Researcher: The target is a DUF1508 domain-containing protein from Bradyrhizobium, or possibly one domain of it: MPEIEVYTGRYEREHGHPPAGRRFWHFSLVSETGALLYEVKLNEQMIYPAALERARATAEQRKAARIIVEP

The starting design is a 77-residue minibinder: NPPPTARRLLRQLRRARRRYPRILREPGFRKAFNDTLRRVRRFAAKNGPDAVGSPEIRELDYDFEGLVDGLERRAAE

A model of the two together, with the target as the first chain:
């Protein structure tokens, strides 16, 4: 199974720390060329590991190459 | 930036409630707001409203940041 990359740079630049806390997480799922394939916007507040797990499952389904953690 | 305190977080929570009264009636946002408020009040009662430097108050600050970002995003929809 190919590994889907997770990019946190935008989040960290905006917030000054790695993804942390309970949030209404927003992920952009992009192709190998960087095209936006899908957005995962959670409607409940949850910790990052749980939110990322959902994003990974969707990224696999959508065949995304990268998950971008939005600020 | 000054470190977070329960007194500051309570003030910020009251401000958020005034700004987003309709969105905070939605179950997900209402739960998140009420949970954060309860935890900040509990922290203040245990440690004092001006206590700084603990992992717990830092976590509450992050949770508040997440709540506000969620409210702002929902308001733009």
């Amino acid at each position: 199974m190919p590994e889907i990359e997770v990019y946190t740079g935008r989040y960290e630049r905006e917030h000054g720390h790695p993804p942390a806390g309970r949030r209404f997480w927003h992920f952009s799922l992009v192709s190998e060329t960087g095209a936006l394939l899908y957005e995962v916007k959670l409607n409940e507040q949850m910790i990052y590991p749980a939110a990322l797990e959902r994003a990974r499952a969707t990224a696999e389904q959508r065949k995304a190459a990268r998950i971008i953690v939005e600020p | 930036n000054p470190p977070p305190t329960a007194r500051r977080l309570l003030r910020q929570l009251r401000r958020a409630r005034r700004r987003y009264p309709r969105i905070l009636r939605e179950p997900g946002f209402r739960k998140a707001f009420n949970d954060t408020l309860r935890r900040v009040r509990r922290f203040a009662a245990k440690n004092g409203p001006d206590a700084v430097g603990s992992p717990e108050i830092r976590e509450l600050d992050y949770d508040f940041e997440g709540l506000v970002d969620g409210l702002e995003r929902r308001a733009a929809e």

Where do the two meet?

Modeller: All structures and outcomes here are computed predictions, not experimental measurements. The target's site is mostly loops, comprising His17, Ala20 through Phe24, Asn43 through Gln45, and Pro71, with His15 in a helix and His26 in a strand.

From the binder's third helix, Phe29 and Ala32 lie against target Phe24. From its fourth, Tyr62 rests on target His17 and Ala20, Asp63 hydrogen-bonds to target Arg22 and Gln45, Glu65 and Asp69 form salt bridges with target Arg23, and Arg73 reaches the target backbone at Phe24 and Pro71.

Researcher: What does Asp63Ser do in the binder's fourth helix?

Modeller: It is predicted to bind much more weakly. Asp63 lies against target Arg22 and hydrogen-bonds to its backbone, while its own backbone bonds to target Gln45. With serine, the binder has no reliable placement. The shorter, neutral side chain probably cannot replace the carboxylate's hold on the loop, so Asp63 stays.

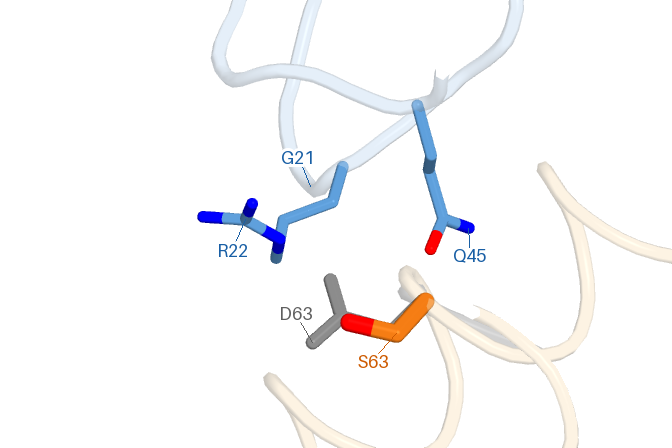
Asp63Ser laid onto the earlier pose, with the old side chain gray, the new one orange, and target Gly21, Arg22 and Gln45 blue. Throughout, dashed lines are the polar contacts of just the one model drawn; the discussion ignores those that don't recur across predictions.

Researcher: And Phe29Tyr, in the third helix?

Modeller: Predicted binding is tighter, and this becomes the best design so far. Either ring sits against target Phe24, while elsewhere binder Tyr62 gains a hydrogen bond to target His17 and contact with target Gly21. The added hydroxyl has no evident partner, so the benefit may come from a small shift in how the binder sits.

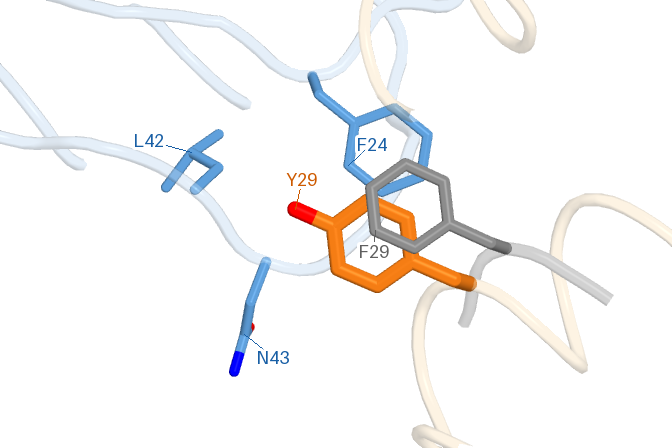
Phe29Tyr beside target Phe24, Leu42 and Asn43.

Researcher: What about Tyr29Leu on that new design?

Modeller: That variant is expected to bind far more weakly, so Tyr29 is kept. Leucine still meets target Phe24, but binder Tyr62 loses its new contacts and binder Asp63 loses its backbone bond to target Gln45. Binder Glu65 gains interactions with target His17 and Arg23, apparently without compensating. An aromatic ring at 29 seems to seat the binder better.

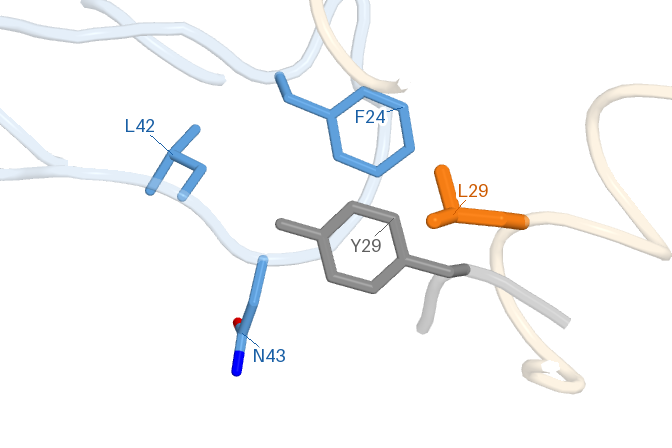
Tyr29Leu with target Phe24, Leu42 and Asn43.

Researcher: How does Ala32Gly fare, one turn along the helix?

Modeller: It is predicted to bind much more tightly and is carried forward with Tyr29. Alanine presses on target Phe24 and Gln45, whereas glycine only grazes Gln45. Target Arg23 gains a salt bridge from binder Glu65 and packing from binder Asp69, although binder Tyr62 gives up its bond to target His17 and its contact with Gly21. Glycine usually costs helix stability, but removing the methyl may let the surfaces settle together.

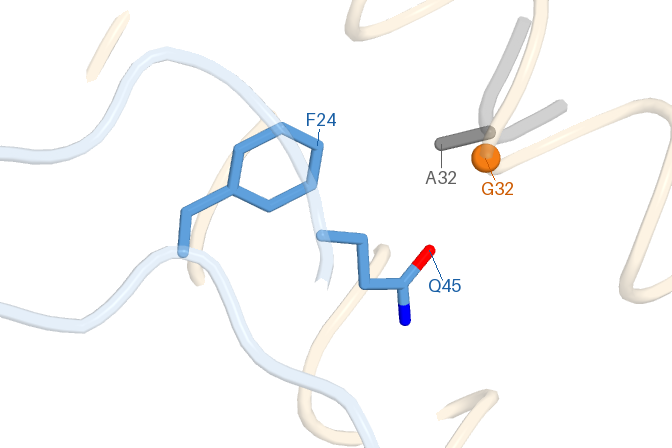
Ala32Gly opposite target Phe24 and Gln45.

Researcher: Another turn along, what happens with Thr36Leu?

Modeller: Modelled binding is much weaker, and Thr36 remains. Threonine just brushes target Gln45, while leucine finds no lasting partner, and binder Glu65 loses its salt bridge to target Arg23. The larger hydrophobic side chain adds no packing, but these modest changes do not explain so large a drop.

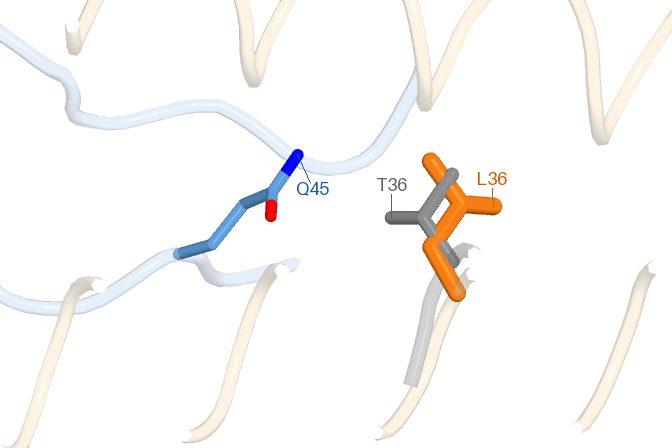
Thr36Leu near target Gln45.

Researcher: What comes of Glu65Asp in the fourth helix?

Modeller: The design is predicted to bind more weakly, so Glu65 stays. Both acids form a salt bridge with target Arg23, but binder Asp69 no longer packs against that arginine. Aspartate is one methylene shorter and may draw the arginine into a less favorable position.

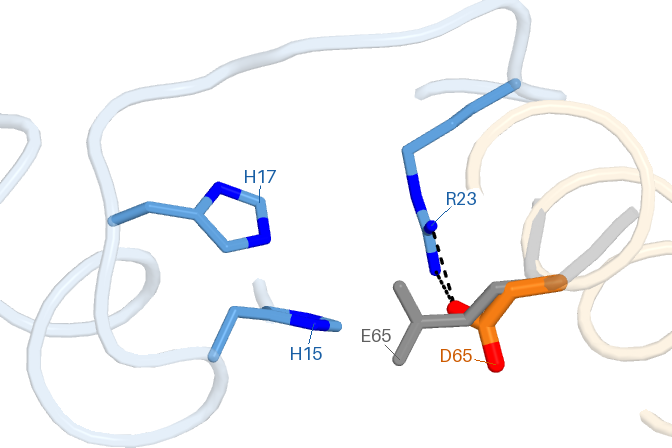
Glu65Asp with target His15, His17 and Arg23.

Researcher: And Asp63Pro?

Modeller: Far weaker binding is predicted, and the mutation is dropped. Aspartate engages target Arg22 and Gln45, whereas the proline variant has no dependable binding arrangement. Proline can distort a helix, but since serine fares similarly, the missing carboxylate is the likelier shared cause.

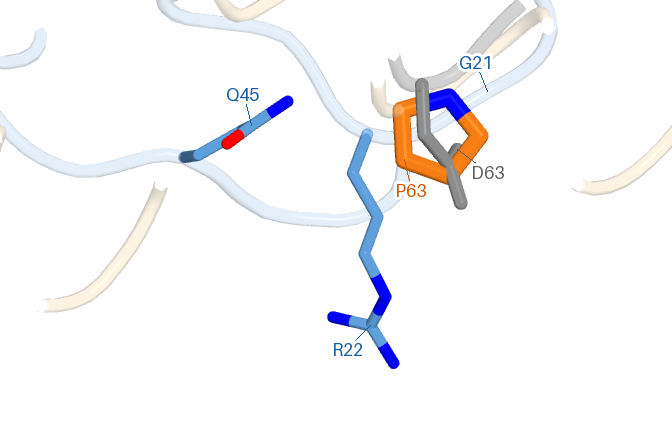
Asp63Pro laid onto the earlier pose, beside target Gly21, Arg22 and Gln45.

Researcher: What does Asp69Phe do farther along that helix?

Modeller: It is computed to bind much more weakly, so Asp69 is retained. Aspartate both touches target Arg23 and pairs with its charge, while phenylalanine leans on target Pro71. Binder Arg73 also loses its bond to the backbone of that proline and gains contact with target Phe24. The new packing appears to be a poor exchange for those polar interactions.

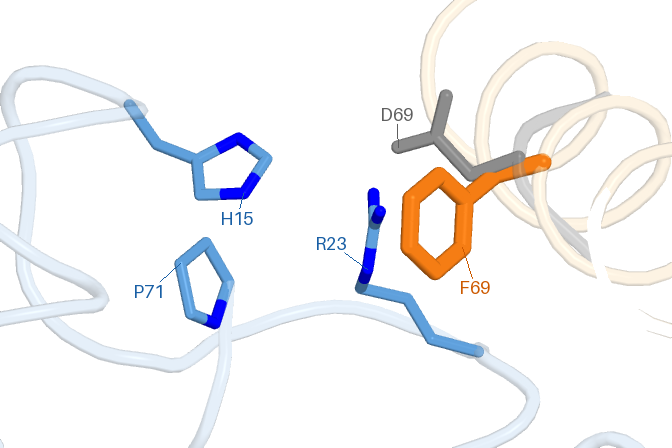
Asp69Phe among target His15, Arg23 and Pro71.

Researcher: Back in the third helix, how does Gly28Ile compare?

Modeller: The prediction is weaker binding, and glycine stays. Gly28 hardly reaches target Phe24 and Asn43, and isoleucine packs against both. Binder Asp63, Glu65 and Leu67 also gain contacts, with target Arg22, His17 and Gln45 respectively. These gains do not explain the result, and they show that more contact need not mean a better design.

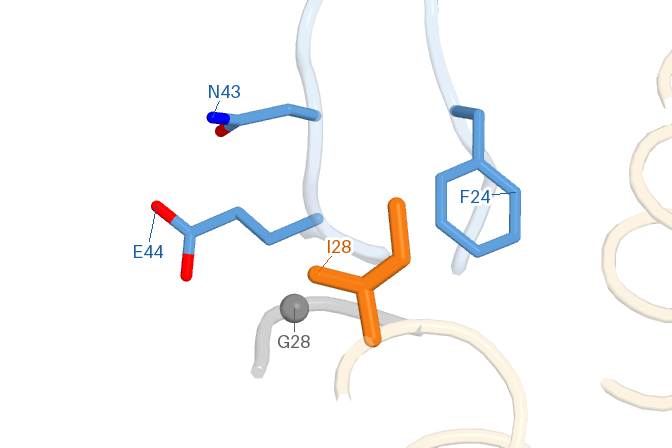
Gly28Ile next to target Phe24, Asn43 and Glu44.

Researcher: What about Leu67His in the fourth helix?

Modeller: This variant is expected to bind much more weakly and is set aside. Leucine lightly touches target Arg22, Phe24 and Gln45. Histidine hydrogen-bonds to that glutamine, but binder Arg73 loses its bond to the backbone of target Phe24. A polar ring may be poorly suited to the space beside the target's phenylalanine.

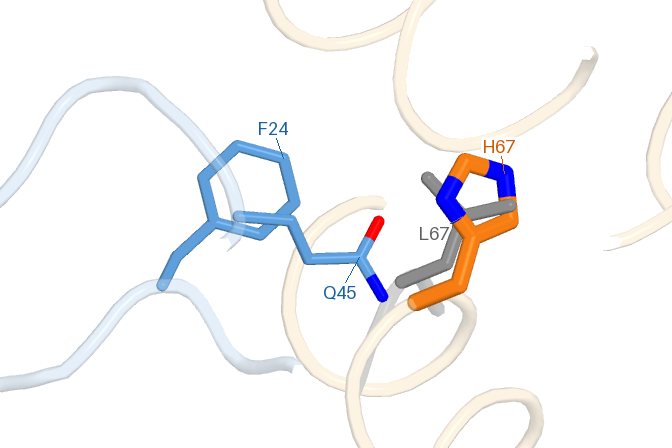
Leu67His beside target Phe24 and Gln45.

Researcher: How does the Gly28Asp trial turn out?

Modeller: Predicted binding is about the same, so the best design so far keeps Gly28. Aspartate rests against target Asn43, which glycine only skims, while binder Arg73 loses its bond to the backbone of target Pro71. The two changes may offset each other, and this spot seems to tolerate a small polar side chain better than isoleucine.

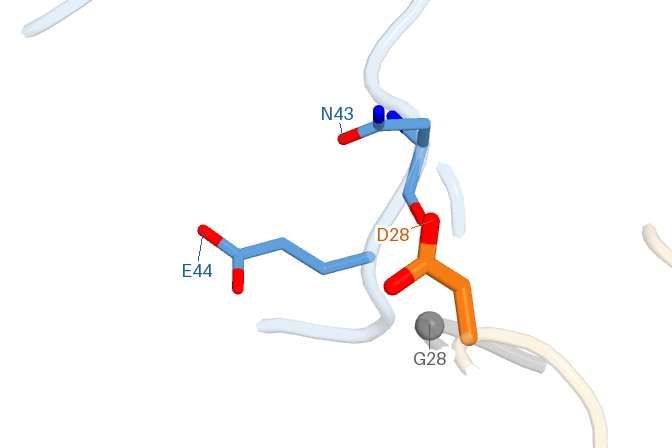
Gly28Asp near target Asn43 and Glu44.

Researcher: And Tyr62Leu, in the fourth helix?

Modeller: It is predicted to bind more tightly and joins Tyr29 and Gly32 in the best design so far. Tyrosine lies on target His17 and Ala20, while leucine covers target Ala20 and Gly21. A compact aliphatic side chain may fit these small loop residues better. The gain comes despite losing the salt bridge between binder Glu65 and target Arg23.

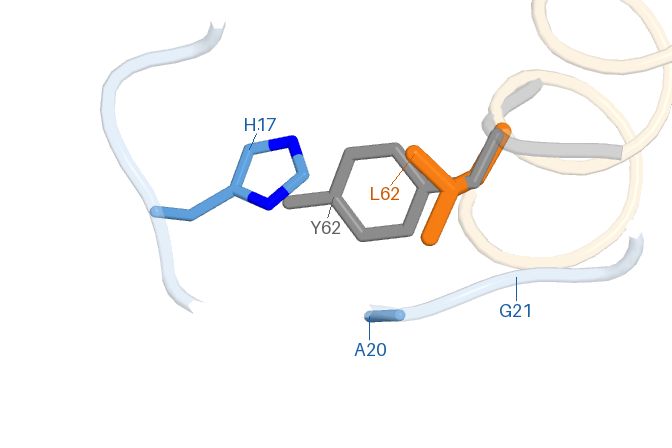
Tyr62Leu with target His17, Ala20 and Gly21.

Researcher: What does Gly32Asn do to that design?

Modeller: Computed binding becomes far weaker, so Gly32 remains. Where glycine scarcely meets target Gln45, asparagine contacts target Phe24 and Gln45 and hydrogen-bonds to target Arg22. Binder Glu65 regains its salt bridge, but binder Leu62 loses its packing against target Ala20 and Gly21, as does binder Leu67 against target Phe24. Together with the alanine result, this suggests that a side chain here props the surfaces apart.

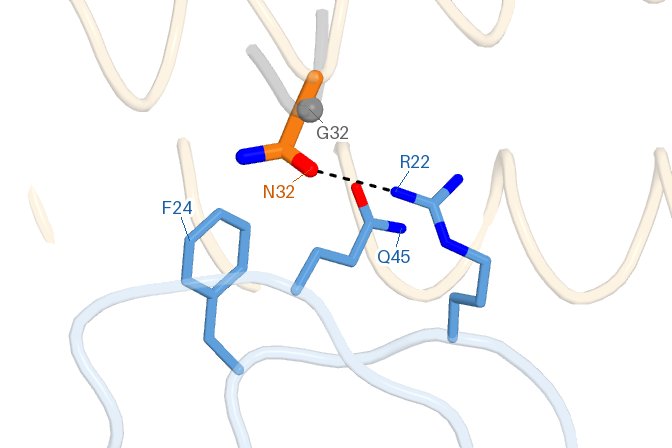
Gly32Asn among target Arg22, Phe24 and Gln45.

Researcher: How about Leu67Phe?

Modeller: Expected binding is essentially unchanged, and leucine is kept. In the best design so far, Leu67 sits against target Phe24. Phenylalanine preserves that contact and adds target Gln45, while binder Glu77 gains a salt bridge with target Lys41. There seems to be room for a flat hydrophobic ring, though no clear reward.

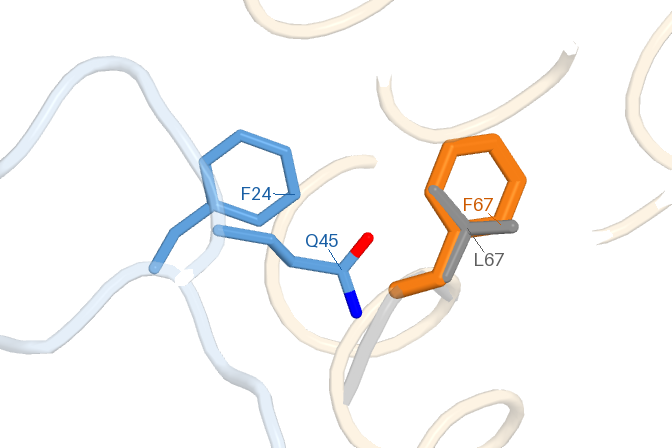
Leu67Phe with target Phe24 and Gln45.

Researcher: And Leu67Ile?

Modeller: It is predicted to bind much more weakly and is not adopted. Isoleucine also keeps contact with target Phe24 and adds Gln45, but binder Leu62 comes away from target Ala20 and Gly21. Isoleucine branches closer to the backbone than leucine or phenylalanine, which may shift the helix. Hydrophobicity alone appears insufficient here.

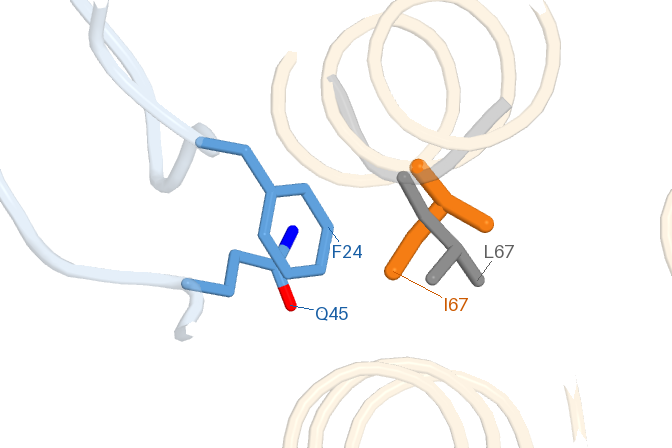
Leu67Ile next to target Phe24 and Gln45.

Researcher: What happens with Leu67Lys?

Modeller: Much weaker binding is predicted, so Leu67 stays. Leucine's packing against target Phe24 gives way to a complex too uncertain for contacts to be read. Burying a charge beside that ring, near the target's arginines, is plausibly costly.

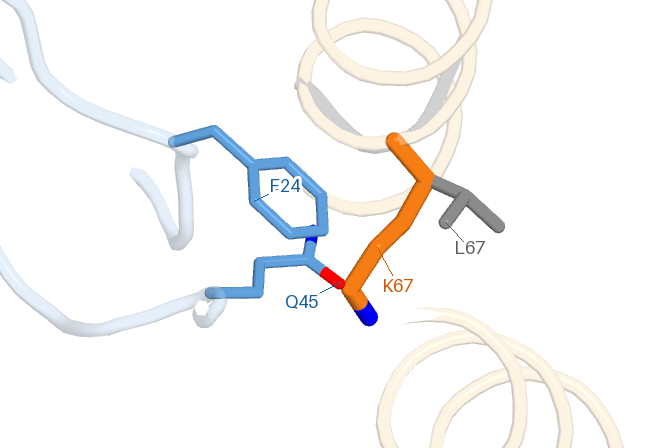
Leu67Lys laid onto the earlier pose, near target Phe24 and Gln45.

Researcher: Which design is best overall?

Modeller: Phe29Tyr + Ala32Gly + Tyr62Leu, which has a confidently modelled interface and is predicted to bind much more tightly than the start. Its sequence is: NPPPTARRLLRQLRRARRRYPRILREPGYRKGFNDTLRRVRRFAAKNGPDAVGSPEIRELDLDFEGLVDGLERRAAE

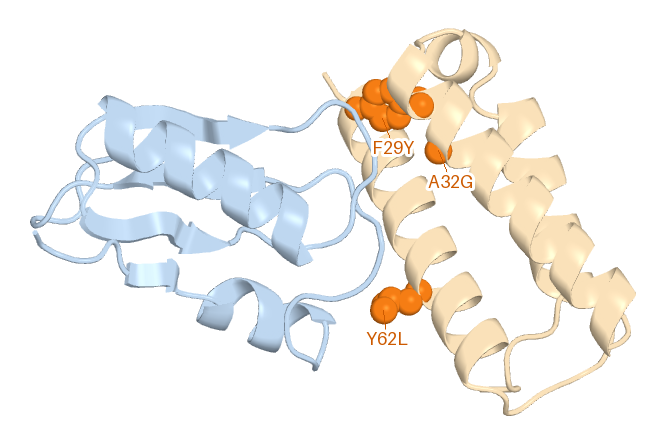
The final complex, with the target pale blue, the binder pale orange, and side chains that differ from the start as orange spheres.

Researcher: What does this target want from a binder?

Modeller: The predictions favor acidic side chains facing the target's arginine-bearing loop, with binder Asp63 holding the backbone of target Arg22 and binder Asp69 pairing with target Arg23. Glutamate is preferred to aspartate at binder position 65, although its salt bridge seems dispensable. Binder Arg73 bonds to the backbone of target Pro71, but no trial tests it directly.

Around target Phe24, they favor an aromatic residue at binder position 29, preferably tyrosine, and leucine or phenylalanine at 67. Glycine at 32 seems to leave room for a close fit, and leucine at 62 suits target Ala20 and Gly21.

On the binder, they argue against replacing either key aspartate, adding a side chain at 32, or placing isoleucine at 28, leucine at 29 or 36, or histidine, lysine or isoleucine at 67. Preserving the fit of both helices appears to matter more than adding contacts at any one residue.